Designing an antibody against a phosphopantetheine attachment site

This site mixes acidic side chains, which need water or polar partners, with exposed aromatic and aliphatic ones, which favor burial. A binder has to cover the greasy patches without stranding the charges. The target is a phosphopantetheine attachment site protein from Pseudonocardiaceae, and the binder is an antibody Fv.

Target sequence: MTADISTPTVESIGAWLTERVAEYVDAPKESIASDVPFGEYGLDSVAAFTVCTDIEDHLGLVLEPTVLWDHPTIDALSAFLVGELNTAR

Starting design: VH: EVQLVESGGGLVQPGGSLRLSCAASGFTLSSYSMHWVRQAPGQGLEWVAYISRNSRITSYADSVKGRFTISADTSKNTAYLQMNSLRAEDTAVYYCARWGSGPYPGGFDDALAYWGQGTLVTVSS VL: DIQMTQSPSSLSASVGDRVTITCRASQSYPHLLAWYQQKPGKAPKLLIYSATSLQSGVPSRFSGSRSGTDFTLTISSLQPEDFATYYCQQLDLSSARLTFGQGTKVEIK

Predicted structure:
């Protein structure tokens, strides 16, 4: 059992997601806008599935594999994930 | 104009190897993921392999896993399919294809909008 | 593992007919289905993406729809250039692999 000494926030999840998107699209993280749909950056469906898996591992959540389709910006996804963390507790 | 041109097909004996090339023009390969799809004579389409735009994620059909390797060389704007331990059932026209349809609102591009004309691989004694 | 059943395997139709092709998946994520047209000796051509979205340059007589796990390609008034084989395709998010239906050959008459 690990003690979670920091609770992820919308801001920390958003920063983490920005880094993941930047890695997958091979772009500087400063060029990633949090209110632009993931598909506009050229994030394909296989990469979106990989990001979903990365989120599950990072946050200890179980997610529908369609989560990036349902919440298609960093802002929307970050808000959803914080809500999921609050419910899972 | 987006174009994909496959090459490297030919006749090869079972157990042999062949490397297919997919030369891309009209776009930068590192900006898009790439797929290989094959079609045996008189048969339907079978997806073969995927490589992500940053080349860090690959995926393969069970029928080819462990025998085929997809790769990309961005300096040549070219994707490759290395095919080893070839079998008669690998006989097909091989297409490379790129993601590229516009997203459904709130979705991702999950379709293959651009295709090459294919290269024939025949695996026969 | 998601199974896809495309039906019918072939059909005969006349110019002007309404044609319907169905692709059923046992578990499918609705926004991950595409339809392709292929003519002999040619590469496939994308018609519909995300189950219902018409690809640029595709005539409006083509449409896609979904009801539950049934996905449908409709040609509202068949034209001579529409005699071809049609494939559905989906992304299986459990394995990150694409799968194609077995195809539907649309023939004249």
């Amino acid at each position: 059992m690990t003690a979670d000494i920091s609770t992820p926030t919308v801001e920390s999840i958003g920063a983490w997601l920005t880094e993941r998107v930047a890695e997958y699209v091979d772009a500087p993280k400063e060029s990633i806008a949090s209110d632009v749909p993931f598909g506009e950056y050229g994030l394909d469906s296989v990469a979106a599935f990989t990001v979903c898996t990365d989120i599950e591992d990072h946050l200890g959540l179980v997610l529908e594999p369609t989560v990036l389709w349902d919440h298609p910006t960093i802002d929307a996804l970050s808000a959803f994930l914080v809500g999921e963390l609050n419910t899972a507790r | 104009e987006v174009q994909l041109v496959e090459s490297g097909g030919g006749l090869v004996q079972p157990g042999g190897s062949l490397r297919l090339s997919c030369a891309a023009s009209g776009f930068t390969l590192s900006s898009y993921s790439m797929h290989w799809v094959r079609q045996a004579p008189g048969q339907g389409l079978e997806w073969v392999a995927y490589i992500s735009r940053n080349s860090r994620i690959t995926s393969y059909a069970d029928s080819v896993k462990g025998r085929f390797t997809i790769s990309a060389d961005t300096s040549k704007n070219t994707a490759y399919l290395q095919m080893n331990s070839l079998r008669a059932e690998d006989t097909a026209v091989y297409y490379c294809a790129r993601w590229g349809s516009g997203p459904y609102p709130g979705g991702f591009d999950d379709a293959l909008a651009y295709w090459g004309q294919g290269t024939l691989v025949t695996v026969s004694s | 593992d998601i199974q896809m059943t495309q039906s019918p395997s072939s059909l005969s139709a006349s110019v002007g007919d309404r044609v319907t092709i169905t692709c059923r998946a046992s578990q499918s994520y609705p926004h991950l289905l595409a339809w392709y047209q292929q003519k002999p000796g040619k590469a496939p051509k994308l018609l519909i993406y995300s189950a219902t979205s018409l690809q640029s340059g595709v005539p409006s007589r083509f449409s896609g729809s979904r009801s539950g796990t049934d996905f449908t390609l409709t040609i509202s008034s068949l034209q001579p250039e529409d005699f071809a084989t049609y494939y559905c395709q989906q992304l299986d998010l459990s394995s990150a692999r694409l799968t194609f239906g077995q195809g539907t050959k649309v023939e004249i008459k």

Every structure and effect on binding described here comes from calculation, and none from experiment. The prefixes H: and L: mark the antibody's heavy and light chains, while target residues have no prefix. Numbering is sequential along each chain. Each variant is compared with the reference, the best design so far, and its mutations carry forward only if it becomes the new reference.

1. What does L:L93F do in CDR-L3? Result: Predicted binding is about the same. Leucine lies against target F49, P65 and W69, and phenylalanine meets the same residues. Either hydrophobic side chain appears to suit this patch, with no evident benefit from the ring.

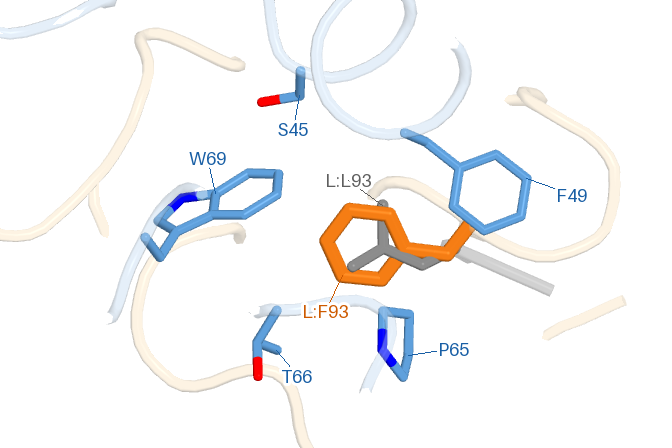
L:L93F near target F49, P65 and W69, with the old side chain gray, the new one orange and target residues blue. Here and below, any dashes link polar atoms that lie close in one sampled model; some don't hold up in repeat predictions, and the text doesn't count them.

2. How does H:Y50L + H:G106P + H:F108Y fare? Result: The modelled interface deteriorates. H:Y50 in CDR-H2 hydrogen-bonds to D44 and rests against V46, whereas leucine holds no steady contact. The binder shifts, and H:Y108 in CDR-H3 bonds to the E40 backbone, leaving the phenylalanine's contacts with F38, L43, A48, L68 and W69. H:P106 only grazes G42. Lost polar bonding and lost burial could both contribute.

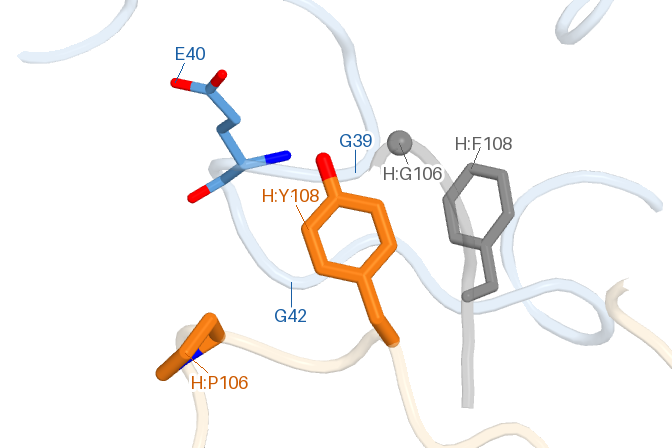
H:F108Y and H:G106P near target G39, E40 and G42, with the old binder laid onto the new pose.

3. What follows from H:G106Q + L:Y29H + L:A96M? Result: The variant is predicted to bind more weakly. In the reference, H:G106 skims W69 and P72, L:Y29 meets P65 and T66, and L:A96 sits against F49. Enlarging the glycine and alanine may cause crowding, but the variant's placement is too uncertain to tell.

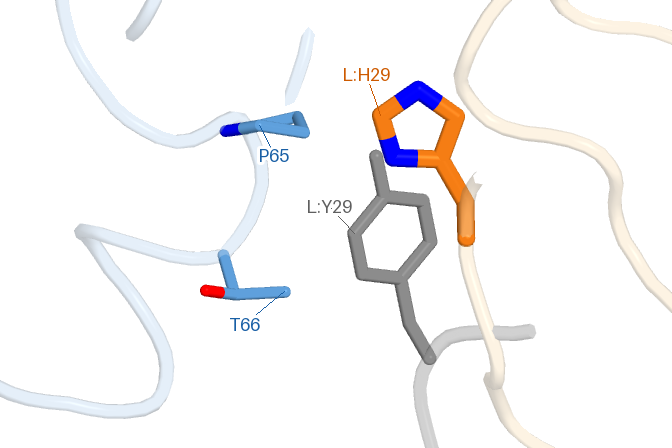
L:Y29H with target P65 and T66.

4. What happens with H:Y50E + H:R53Y + H:G107K? Result: The calculation strongly disfavors it. The mutations remove the tyrosine bonded to D44 and the arginine bonded to the V25 and Y41 backbones, and add lysine near G39 and W69. No reliable pose emerges, so repulsion between the new glutamate and D44 is only one possible cause.

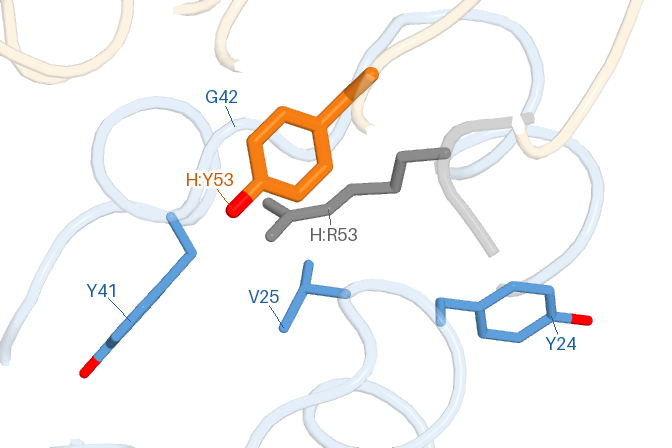
H:R53Y with target Y24, V25, Y41 and G42.

5. Does H:G107E change anything in CDR-H3? Result: The calculation rates it about level with the reference. Glycine brushes G39 and W69, and glutamate only brushes G39. The added side chain seems to be accommodated without finding a partner.

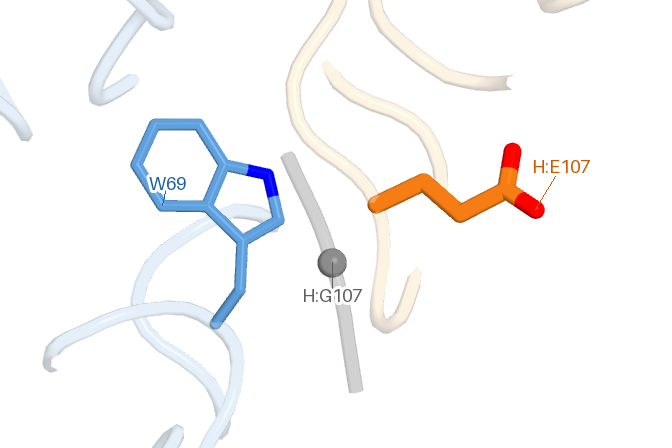
H:G107E with target W69.

6. How does H:R56K compare in CDR-H2? Result: Predicted binding hardly changes. Arginine makes only marginal contact with E23, while lysine forms a salt bridge to it. The mutation conserves the positive charge, and an ion pair may add little where water competes for both partners.

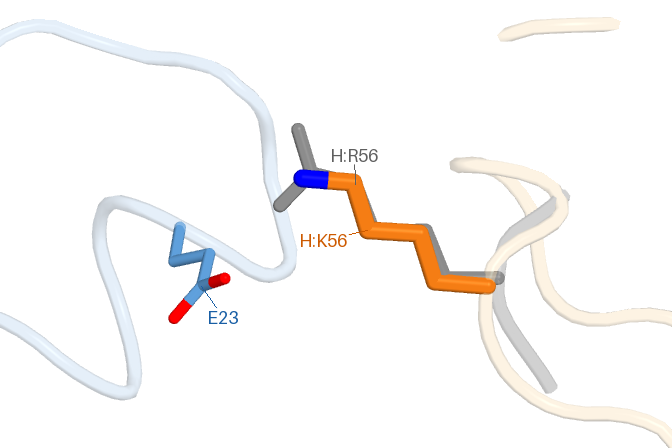
H:R56K with target E23.

7. What is the effect of H:Y50G + L:L91W? Result: The pair is predicted to bind far worse. Glycine deletes the side chain that meets D44 and V46, and tryptophan adds bulk where leucine lies against S45. A cavity and a clash are both plausible, though there is no dependable pose to show either.

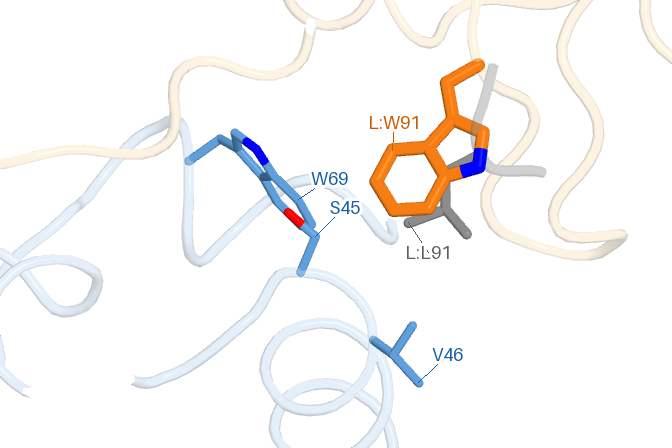
L:L91W with target S45, V46 and W69.

8. What comes of H:W99E + H:Y104W + L:Y29D? Result: These mutations are predicted to destabilize the complex. Acidic groups replace the rings that meet D44 (H:W99) and P65 and T66 (L:Y29), while H:Y104 has no steady contact to lose. Added negative charge probably suits this acidic surface poorly at these positions, but the new contacts cannot be assigned with confidence.

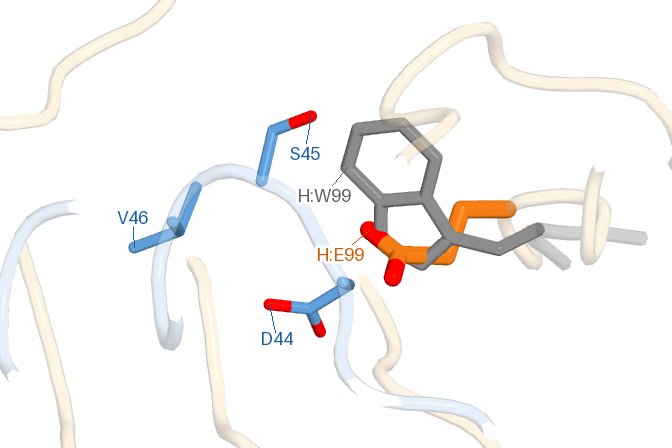
H:W99E with target D44, S45 and V46.

9. How does the complex respond to H:Y50I + L:Y29S? Result: The modelled interface deteriorates sharply. Isoleucine cannot supply the tyrosine's hydrogen bond to D44, and serine offers much less surface to P65 and T66. Either loss could matter, and the variant has no trustworthy pose.

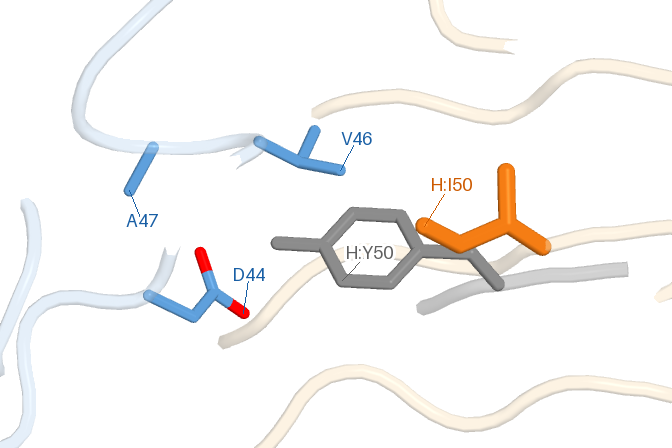
H:Y50I with target D44, V46 and A47.

10. What about H:S33N + H:G107I? Result: The variant is disfavored by the calculation. H:S33 in CDR-H1 hydrogen-bonds to D44, and the longer asparagine may not fit that geometry. Branched isoleucine might also strain the loop near W69, although glutamate is tolerated there. An uncertain pose leaves the cause open.

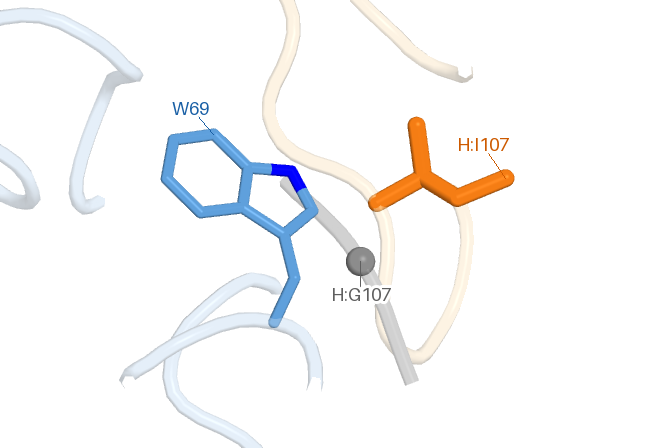
H:G107I with target W69.

11. What does L:S94K do in CDR-L3? Result: The variant is predicted to bind more tightly and becomes the reference. Serine scarcely reaches F49, whereas lysine lies against it, perhaps using its long aliphatic stem to cover the ring. Elsewhere, H:N54 gains a hydrogen bond to the Y24 backbone, H:F108 meets D44 and L:L93 meets S45, so the benefit may be spread across the interface.

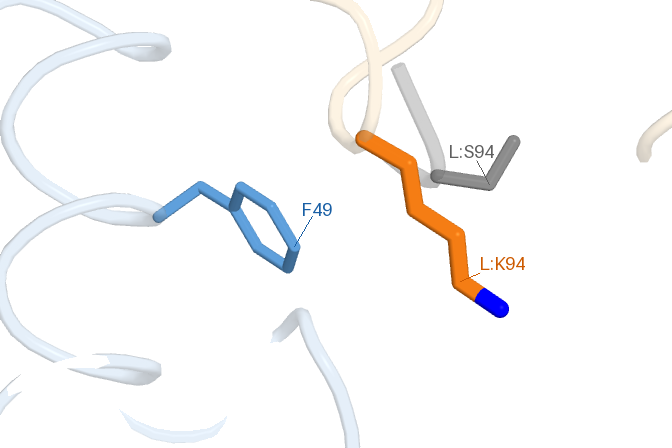
L:S94K with target F49.

12. How does H:W99G + L:H31P fare? Result: It is predicted to bind worse. Glycine gives up the tryptophan's packing against D44, and neither L:H31 nor its replacement holds a steady contact. L:P30 gains contact with W69, but L:K94 leaves F49. Space left by the missing ring is a plausible cause, though the mutations are not tested separately.

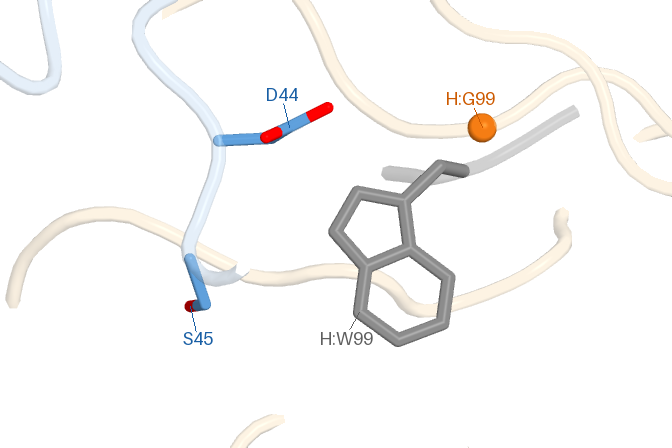
H:W99G with target D44 and S45.

13. What happens with H:W99F alone? Result: Predicted binding is essentially unchanged, and the reference stays. Phenylalanine keeps the D44 contact and also reaches V46, while other contacts are gained and lost around it. A smaller aromatic ring appears sufficient here.

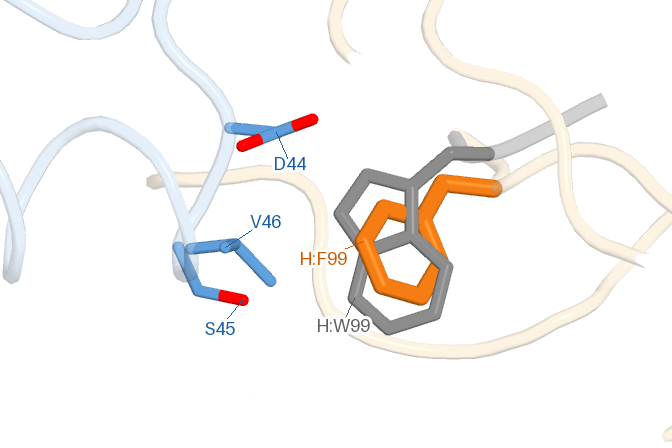
H:W99F with target D44, S45 and V46.

14. What follows from H:R56G + L:L93N? Result: The variant is predicted to bind far more weakly. H:R56 only skirts E23 and D26, whereas L:L93 nestles against S45, F49 and W69. A polar amide may suit this aromatic patch poorly, given that phenylalanine is tolerated. However, the pose is unresolved, and losing the arginine may also count.

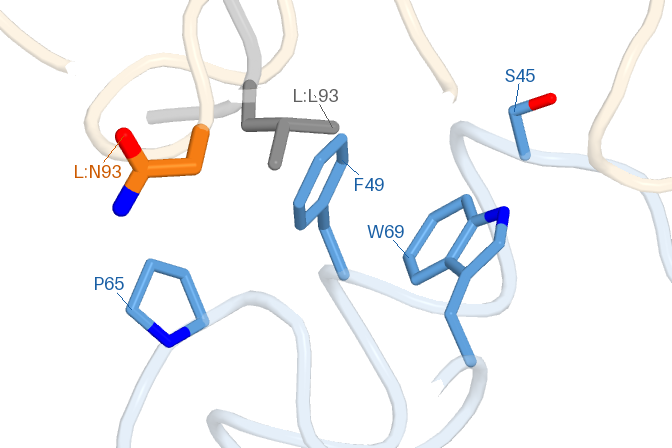
L:L93N with target S45, F49, P65 and W69.

15. What is the effect of L:Y29I in CDR-L1? Result: The calculation disfavors it. In this reference the tyrosine only grazes P65, and isoleucine makes no persistent contact. So small a difference in contacts does not explain the outcome.

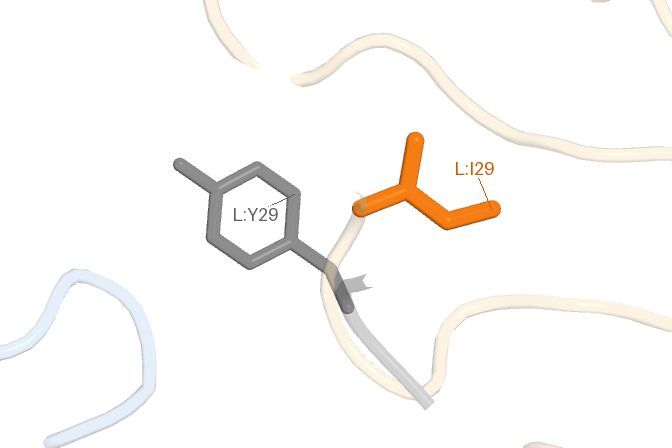
L:Y29I, with the old binder laid onto the new pose and no target residue close enough to be drawn.

16. How does H:W99F + H:P103Y + H:F108Y compare? Result: The modelled interface improves, making this the reference. H:Y108 keeps the phenylalanine's contacts, adds S45 and hydrogen-bonds to the L68 backbone, apparently satisfying its hydroxyl without giving up burial. The same mutation sits differently in variant 2, which also changes H:Y50 and H:G106. H:Y103 rests on G39, which proline only skims, and H:F99 meets D44 and V46. L:K94 loses contact with F49 as L:A96 gains it. Since H:W99F alone is neutral, the tyrosines are likely contributors, but neither is isolated.

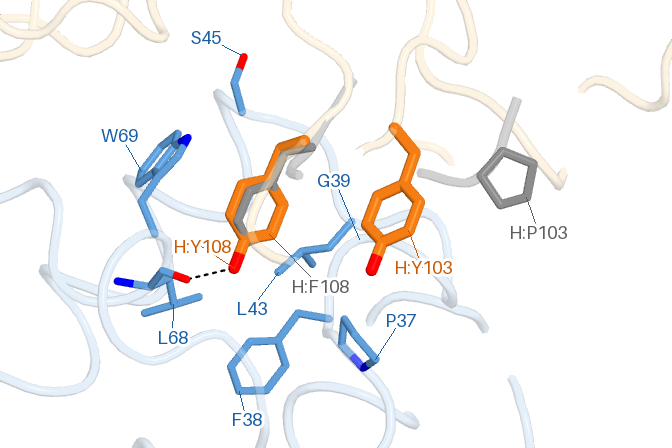
H:F108Y and H:P103Y with target residues including F38, G39, L43, L68 and W69.

17. What comes of H:D110H + L:H31P? Result: The pair is predicted to stabilize the complex and is carried forward. H:H110, like the aspartate, makes only glancing contact with S45. L:P31 gives up the histidine's contact with W69, which L:P30 takes over. L:Y29 leaves P65 and hydrogen-bonds to D70, and the H:Y108 backbone bonds to S45. Removing a negative charge near an acidic target may help, as may reshaping CDR-L1. Neither can be credited alone, and L:H31P also occurs in the disfavored variant 12.

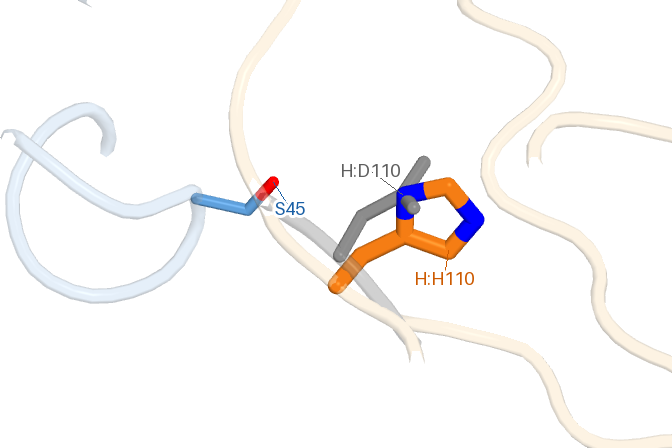
H:D110H with target S45.

The best design overall is variant 17, which carries H:W99F + H:P103Y + H:F108Y + H:D110H + L:H31P + L:S94K. It is predicted to bind far better than the starting design, and its interface is modelled with confidence.

Final design: VH: EVQLVESGGGLVQPGGSLRLSCAASGFTLSSYSMHWVRQAPGQGLEWVAYISRNSRITSYADSVKGRFTISADTSKNTAYLQMNSLRAEDTAVYYCARFGSGYYPGGYDHALAYWGQGTLVTVSS VL: DIQMTQSPSSLSASVGDRVTITCRASQSYPPLLAWYQQKPGKAPKLLIYSATSLQSGVPSRFSGSRSGTDFTLTISSLQPEDFATYYCQQLDLKSARLTFGQGTKVEIK

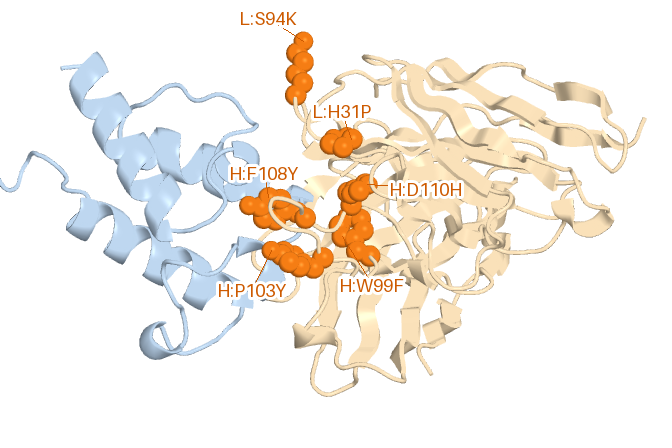
The whole final complex, with the target pale blue, the binder pale orange and side chains that differ from the start as orange spheres.

The predictions favor a binder that gives target D44 hydrogen-bond donors and aromatic cover: hydroxyls at H:S33 and H:Y50, and phenylalanine or tryptophan at H:99. They also favor an aromatic ring at H:108 among F38, L43, A48, L68 and W69, where tyrosine can add a bond to the target backbone. In the final model, H:Y103 covers P37, G39 and E40, and the backbones of H:Y108 and H:D109 bond to S45.

Around this core, the favored design uses polar H:R53 and H:N54 to bond to the target backbone, a positive residue at H:56 beside E23, and hydrophobic H:I57 against Y24, A47 and T50. The light chain supplies nonpolar cover for F49, P65 and W69 through L:P30, L:L32, L:L93 and L:A96, plus a hydrogen bond from L:Y29 to D70.

The calculations argue against isoleucine at L:29. They also disfavor variants that replace H:Y50, strip the ring from H:99, make L:93 polar, enlarge L:91 or put a carboxylate beside D44, although each of those warnings rests on mutations made in combination.